A nanobody against the OriC-binding nucleoid-associated protein

The target, the OriC-binding nucleoid-associated protein of Enterobacteriaceae, has this sequence: MTAQEYLLKFRKINSLESLEKLYDHLNYTLTDDQDIINMYRAADHRRAELVSGGRLFDLGQVPKSVWHYVQ

The starting nanobody has this sequence: QVQLVESGGGLVQTGDSLRLSCAASGRSISTYTMGWFRQAPGKERELVAAIFWPRGITYYADFAKGRFTISRDNAKNMLYLRMSSLKPEDTAVYYCAASRPKLSGLEPDQVLYWGQGTQVTVSS

A model of the two together, with the target as the first chain:
Amino acid sequence: MTAQEYLLKFRKINSLESLEKLYDHLNYTLTDDQDIINMYRAADHRRAELVSGGRLFDLGQVPKSVWHYVQ
Amino acid sequence: QVQLVESGGGLVQTGDSLRLSCAASGRSISTYTMGWFRQAPGKERELVAAIFWPRGITYYADFAKGRFTISRDNAKNMLYLRMSSLKPEDTAVYYCAASRPKLSGLEPDQVLYWGQGTQVTVSS
């Protein structure tokens, strides 16, 4: 599954708490390294969107300053 | 607080190997996603390789794949980067990095702790 496909799955989630539960489940159950890295990239991205008031960014287009707000 | 100190850089010839070391203090690196970044003059810092917490899977940038190996020794609190088949384009300052909690460390702005860097220069 691509990073874009994981991002679309994560965009159905509108809270950090619920996102972290799905992330933890996937991180526990996924076995393919490239699949896990794609999931990590998408999870980072969705965390950035949620701390930005739910503003959507295209993959690779998260403003650099936004990463500092992810706790 | 985590302090990171790189060593092992230097001047080498094309085709040589080097091993970079990163000594960590303050906290155990076993609780962080750890990585190596590099920065050539006039370029942005770029990810070279990472070991992801907690599963320990590894990532390599395309330019590093097959030539570089990231590893760690949790007992010594050390991170390593073994570089082989070095090329002039590998010339850069190499940085040890520990990521922010909740982030994979795939981007420089996701890094919480940086080392001061070690220079690697590869002559043709």
């Amino acid at each position: 599954m691509t990073a874009q496909e994981y991002l679309l799955k994560f965009r159905k989630i509108n809270s950090l708490e619920s996102l972290e539960k799905l992330y933890d489940h996937l991180n526990y159950t996924l076995t393919d390294d490239q699949d896990i890295i794609n999931m990590y990239r998408a999870a980072d991205h969705r965390r950035a969107e949620l701390v930005s008031g739910g503003r959507l960014f295209d993959l690779g287009q998260v403003p650099k300053s936004v990463w500092h707000y992810v706790q | 607080q985590v302090q990171l100190v790189e060593s092992g850089g230097g001047l080498v010839q094309t085709g040589d190997s080097l091993r970079l070391s990163c000594a960590a203090s303050g906290r155990s690196i076993s609780t962080y996603t750890m990585g190596w970044f590099r920065q050539a003059p006039g370029k942005e810092r770029e990810l070279v390789a990472a070991i992801f917490w907690p599963r320990g899977i590894t990532y390599y940038a395309d330019f590093a794949k097959g030539r570089f190996t990231i590893s760690r020794d949790n007992a010594k609190n050390m991170l390593y980067l073994r570089m082989s088949s070095l090329k002039p384009e590998d010339t850069a300052v190499y940085y040890c990095a520990a990521s922010r909690p909740k982030l994979s460390g795939l981007e420089p702005d996701q890094v919480l702790y940086w080392g001061q860097g070690t220079q690697v220069t590869v002559s043709s």

The site is mostly helical. It offers nonpolar and aromatic surface (target Y28, I36, I37, Y40, W67), polar groups (N27, H68) and charges (E20, D33, R41, D44, R47, K64), with V70 and Q71 in a loop at the chain's end. All structures and binding outcomes here are computed predictions, not experimental measurements. Numbering runs sequentially along each chain and follows no antibody scheme. All mutations are in the nanobody, and each candidate is built from and compared with the current lead, initially the starting design.

The first candidate carries R55S and L106F. In CDR2, R55 hydrogen-bonds to the backbone of target N27 and L30; in CDR3, L106 rests against target R41. The calculation strongly disfavors the pair. No reliable pose emerges, so it is only an inference that serine is too short or phenylalanine too bulky.

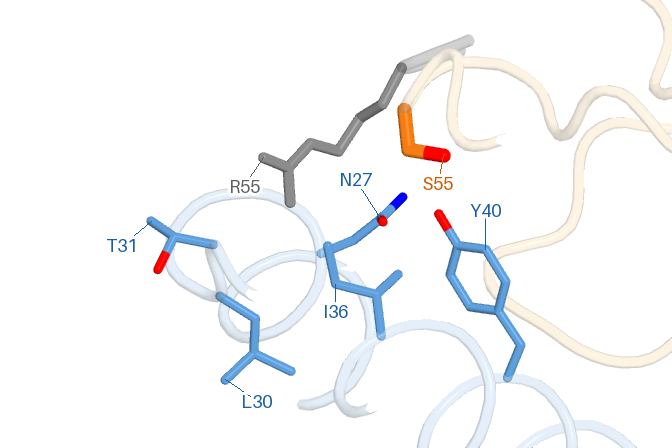
R55S, overlaid on the lead's pose near target N27 and L30, with the old side chain gray, the new one orange and target residues blue. Throughout, dashed lines are the polar contacts of just the one model drawn; the text counts only contacts that most of the models share.

Next come I57L and Y59F, in CDR2. I57 lies against target D33 and I36, and Y59 against target I37. This candidate is a poorer predicted binder. Both new residues keep the same partners, so the contacts do not explain the loss.

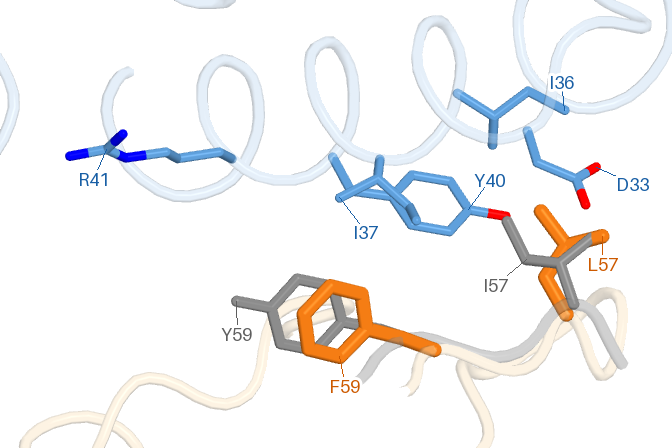
I57L and Y59F beside target D33, I36 and I37.

W53L and R55I replace a tryptophan that grazes target Y40 and the arginine that reaches the target backbone. They are predicted to impair binding severely, and the complex cannot be placed with confidence. Isoleucine's side chain cannot donate hydrogen bonds, though losing tryptophan might also disturb the loop.

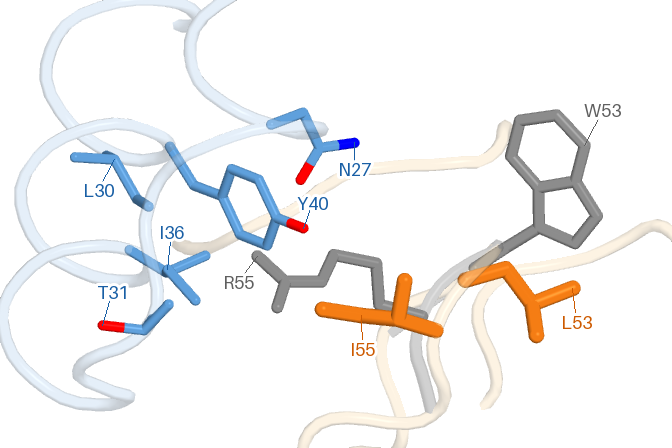
R55I and W53L, overlaid on the lead's pose near target N27, L30 and Y40.

K102H and D109Y alter CDR3, where K102 makes a backbone hydrogen bond with target R47 and touches Q71, and D109 lies against target K64 and W67. The calculation disfavors them. Y109 adds a hydrogen bond to target K64, but H102 loses target Q71. Shorter reach at 102 or the lost negative charge near that lysine could be responsible.

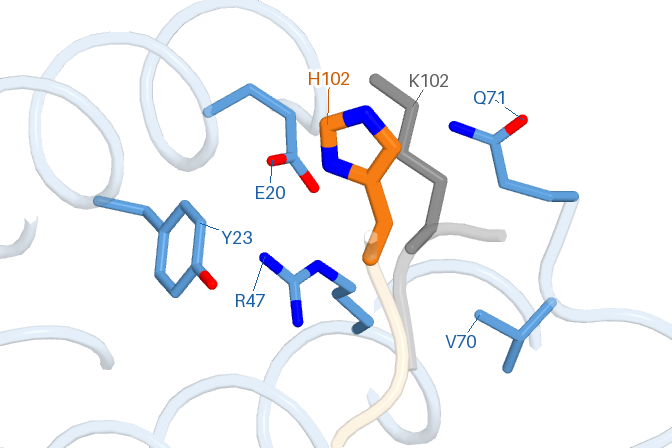
K102H near target R47 and Q71.

R55K and Y59L change the residues contacting target N27 and L30, and target I37, respectively. The result is a poorer predicted binder. Both positions keep their partners, yet CDR3 shifts: R100 gains target W67, while K102 loses target R47 and Q71, and S104 loses its side-chain bond to target D44. Those distant losses may account for the decline.

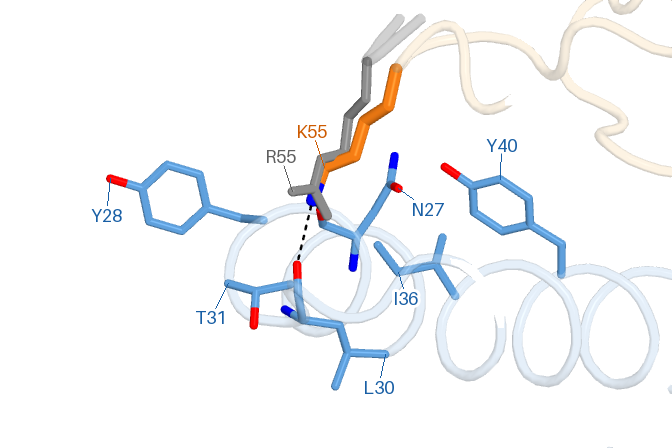
R55K beside target N27 and L30.

The next candidate combines P54V, at a proline that brushes target N27, with Y59R, at the tyrosine on target I37. It is heavily disfavored by the calculation. V54 reaches target Y40, but R59 finds no lasting partner and L106 leaves target R41. Arginine may suit the isoleucine surface poorly, and removing proline may loosen CDR2.

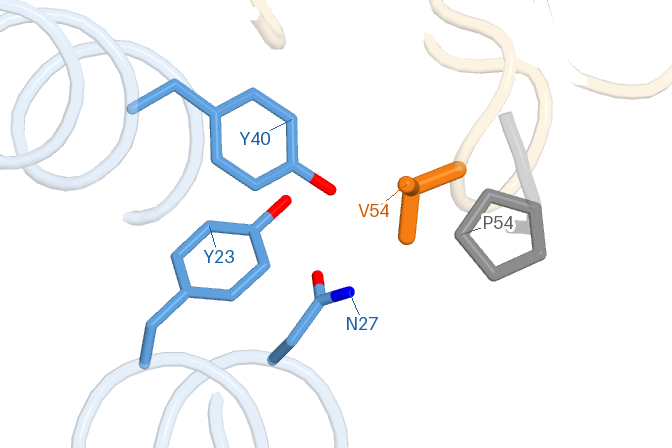
P54V near target N27 and Y40.

S104A and D109E follow. S104 hydrogen-bonds to target D44 through both backbone and side chain, while D109 sits against target K64 and W67. Binding is predicted to suffer. E109 forms a salt bridge with target K64 and A104 touches target Y40, but alanine has no hydroxyl for target D44, a plausible cost.

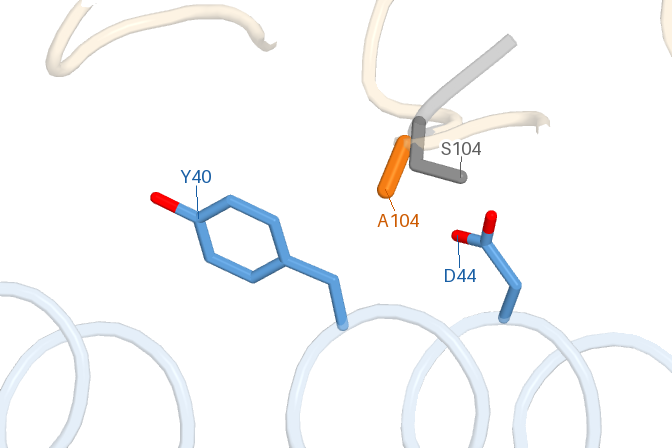
S104A beside target Y40 and D44.

S104T changes the same partner of target D44, alongside L112A at a residue with no stable target contact. This too is a poorer predicted binder. Threonine keeps both hydrogen bonds, yet L106 loses target R41 and D109 loses target W67. A hydroxyl thus guarantees nothing; the added methyl or the smaller residue at 112 may shift CDR3.

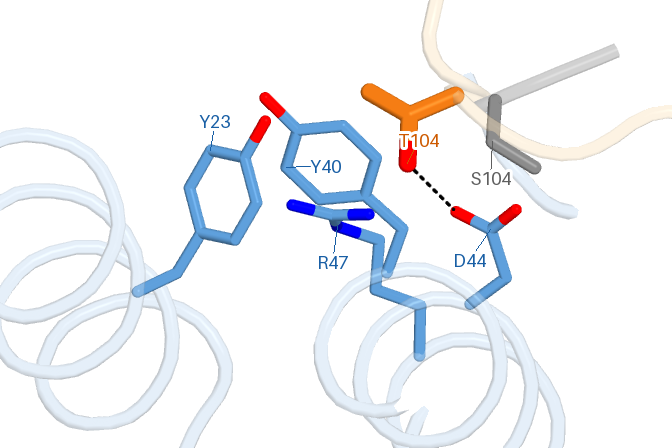
S104T beside target Y40 and D44.

I57Y and L106Y put tyrosines in place of the aliphatic residues on target D33 and I36, and on target R41. The calculation disfavors this by a wide margin. Without a dependable pose, neither mutation can be singled out, although this is the second large drop with a ring at 106.

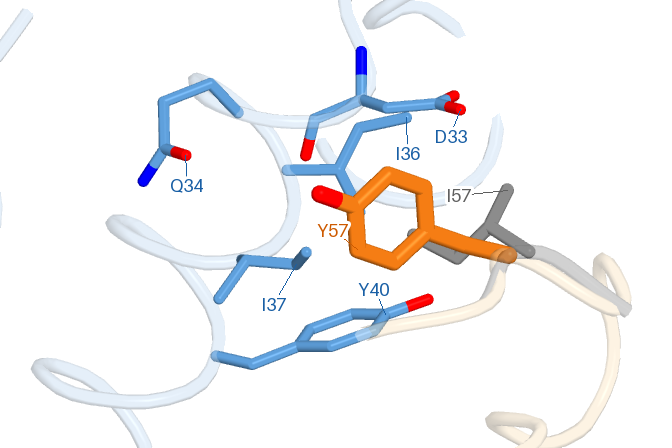
I57Y, overlaid on the lead's pose near target D33, I36 and I37.

R55H and Y59S shorten the side chains that meet target N27 and L30, and target I37. They are predicted to impair binding. H55 bonds to target N27 but no longer to L30, and S59 scarcely reaches target I37. S104 also loses its side-chain bond to target D44, so lost reach in CDR2 may unsettle CDR3.

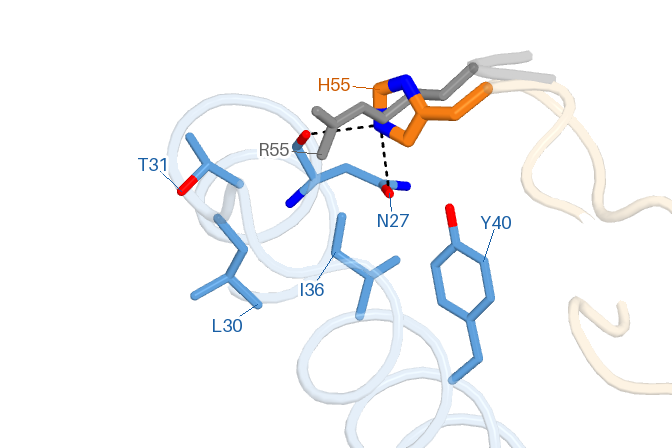
R55H near target N27 and L30.

I57F and K102R change the isoleucine on target D33 and I36 and the lysine beside target R47 and Q71. The calculation favors this candidate, which becomes the current lead. F57 extends its packing to target I37 and Y40, and R102 adds a salt bridge to target E20 and a hydrogen bond to the Q71 backbone. A broad ring and a guanidinium group that serves several partners could both help. Meanwhile R55 trades target L30 for Y28, and L106 gains target I37.

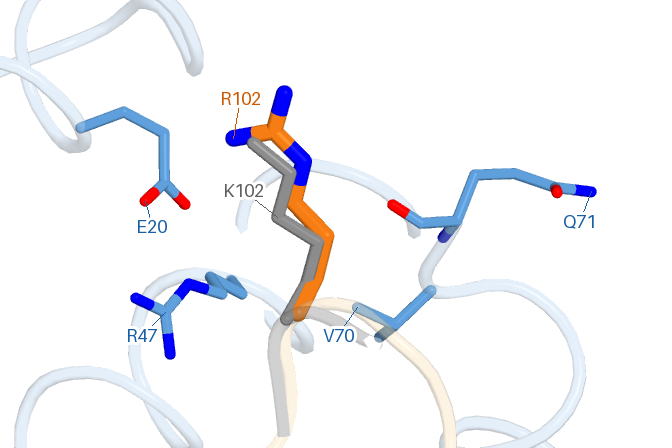
K102R among target E20, R47 and Q71.

On this background, R55L and L106F replace the residues touching target N27 and Y28, and target I37 and R41. The candidate is a far poorer predicted binder, with no trustworthy pose. Leucine lacks arginine's hydrogen-bond donors and 106 again holds a ring, but the two effects cannot be separated.

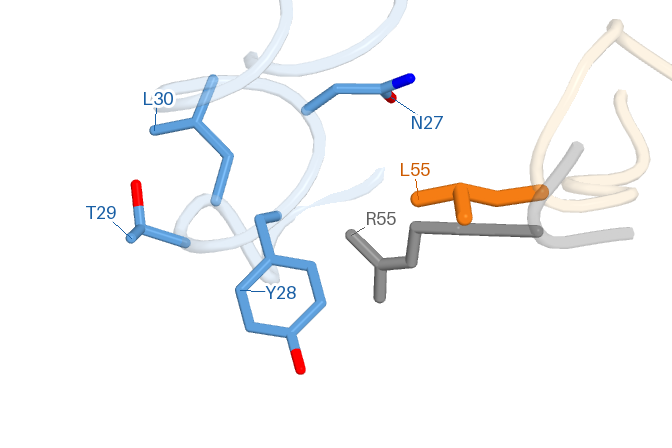
R55L, overlaid on the lead's pose near target N27 and Y28.

F57W and Y59F alter the ring spanning target D33, I36, I37 and Y40 and its neighbor on target I37. They are disfavored by the calculation. F59 keeps its contact, but W57 loses target I37 and Y40, suggesting that the larger indole fits this surface less well.

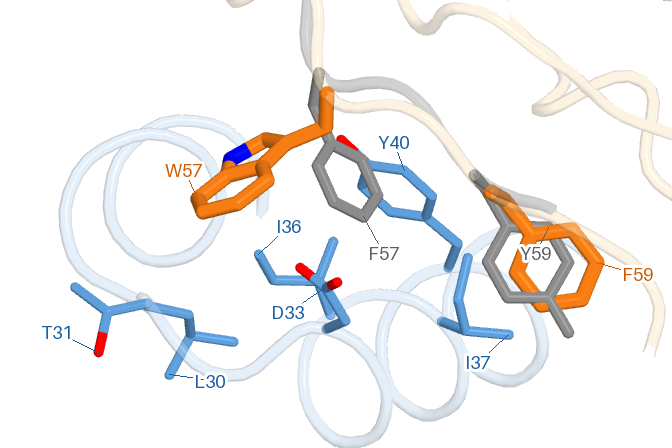
F57W and Y59F near target D33, I36, I37 and Y40.

G56D changes a glycine with no steady partner, and Y59H the tyrosine on target I37. Together they are predicted to improve binding, and both pass into the current lead. D56 makes no lasting target contact and H59 still rests on target I37, leaving the gain unexplained by contacts.

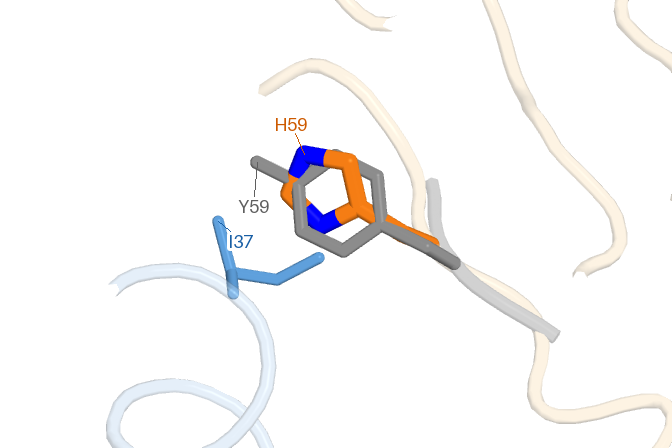
Y59H beside target I37.

F57Y adds a hydroxyl to the ring over target D33, I36, I37 and Y40, while E107D shortens a glutamate salt-bridged to target R41. This is a better predicted binder and takes over as the current lead. D107 loses the bridge and Y57 packs only on target I36, but Y57 and H59 now hydrogen-bond to target D33, and the nanobody's framework K65 forms a salt bridge with it. This polar cluster probably outweighs the losses. It also suggests that tyrosine at 57 was not by itself the trouble in the I57Y and L106Y candidate, though the background differs.

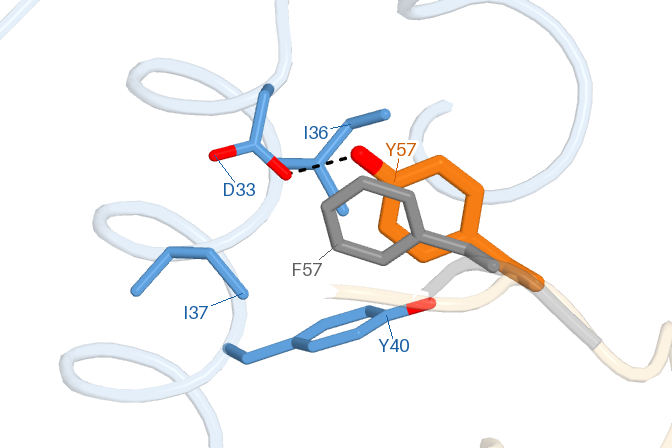
F57Y beside target D33 and I36.

F52Y and R55S change the CDR2 ring on target I37 and Y40 and the arginine at target N27 and Y28. The calculation sharply disfavors them. Y52 loses target I37, and S55 bonds to target Y40 instead. H59 and K65 both release target D33, and S104's side chain swaps target D44 for Y23, so the interface seems to slip.

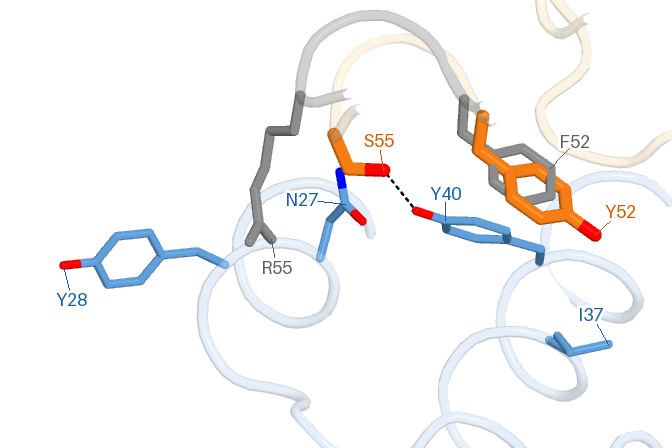
R55S and F52Y near target N27, Y28, I37 and Y40.

Y57L and L103N replace the tyrosine at target D33 and I36 and the CDR3 leucine nestled against target D44, W67 and V70. They are predicted to impair binding greatly. L57 keeps only target I36, K65 loses its salt bridge, and N103 barely meets its three neighbors. Weakening a polar anchor and a hydrophobic one together likely explains the large drop.

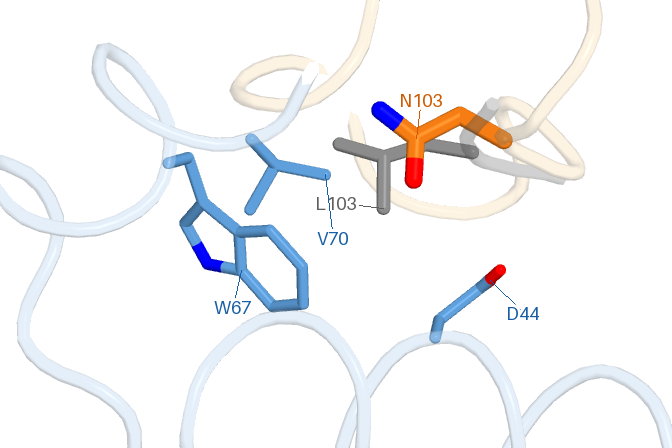
L103N near target D44, W67 and V70.

S104Y and D109R replace the serine at target Y40 and D44 and the aspartate now salt-bridged to target K64. This candidate is a much poorer predicted binder and has no credible pose. Tyrosine may crowd the serine's niche, and arginine would bring a positive charge toward the target's lysine.

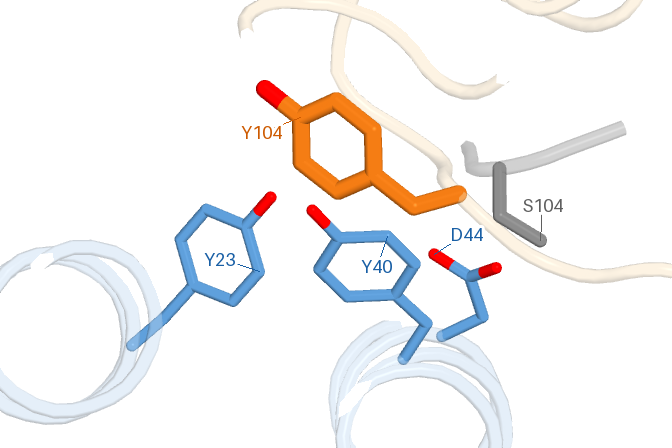
S104Y, overlaid on the lead's pose near target Y23, Y40 and D44.

The best design overall carries G56D, I57Y, Y59H, K102R and E107D. It is a far better predicted binder than the start, with a confidently modelled interface. Its sequence is: QVQLVESGGGLVQTGDSLRLSCAASGRSISTYTMGWFRQAPGKERELVAAIFWPRDYTHYADFAKGRFTISRDNAKNMLYLRMSSLKPEDTAVYYCAASRPRLSGLDPDQVLYWGQGTQVTVSS

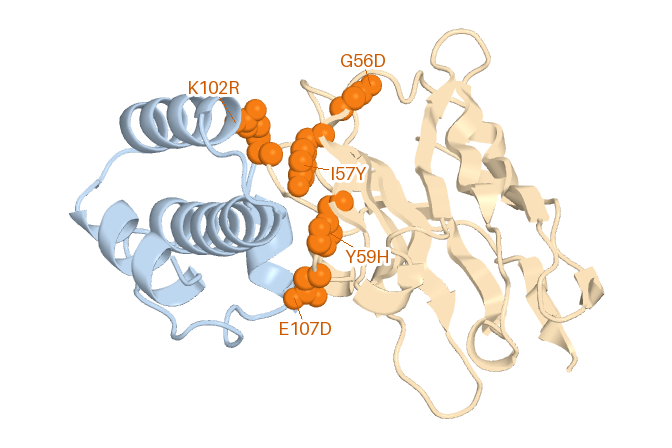
The final complex, with the target pale blue, the nanobody pale orange and side chains that differ from the start as orange spheres.

Because mutations always came in pairs, preferences at single positions remain inferences. In CDR2, the predictions favor F52 on target I37 and Y40, a long hydrogen-bond donor at 55 (arginine) reaching target N27, and polar rings at 57 and 59 that pack on target I36 and I37 while joining framework K65 around target D33. In CDR3, they favor R102 between target E20 and Q71, hydrophobic L103 against target W67 and V70, small S104 with Q110 bonding to target D44, aliphatic L106 on target I37 and R41, and acidic D109 facing target K64. They argue against replacing R55, and against tryptophan or leucine at 57, arginine at 59 or 109, a polar residue at 103, and rings at 104 or 106.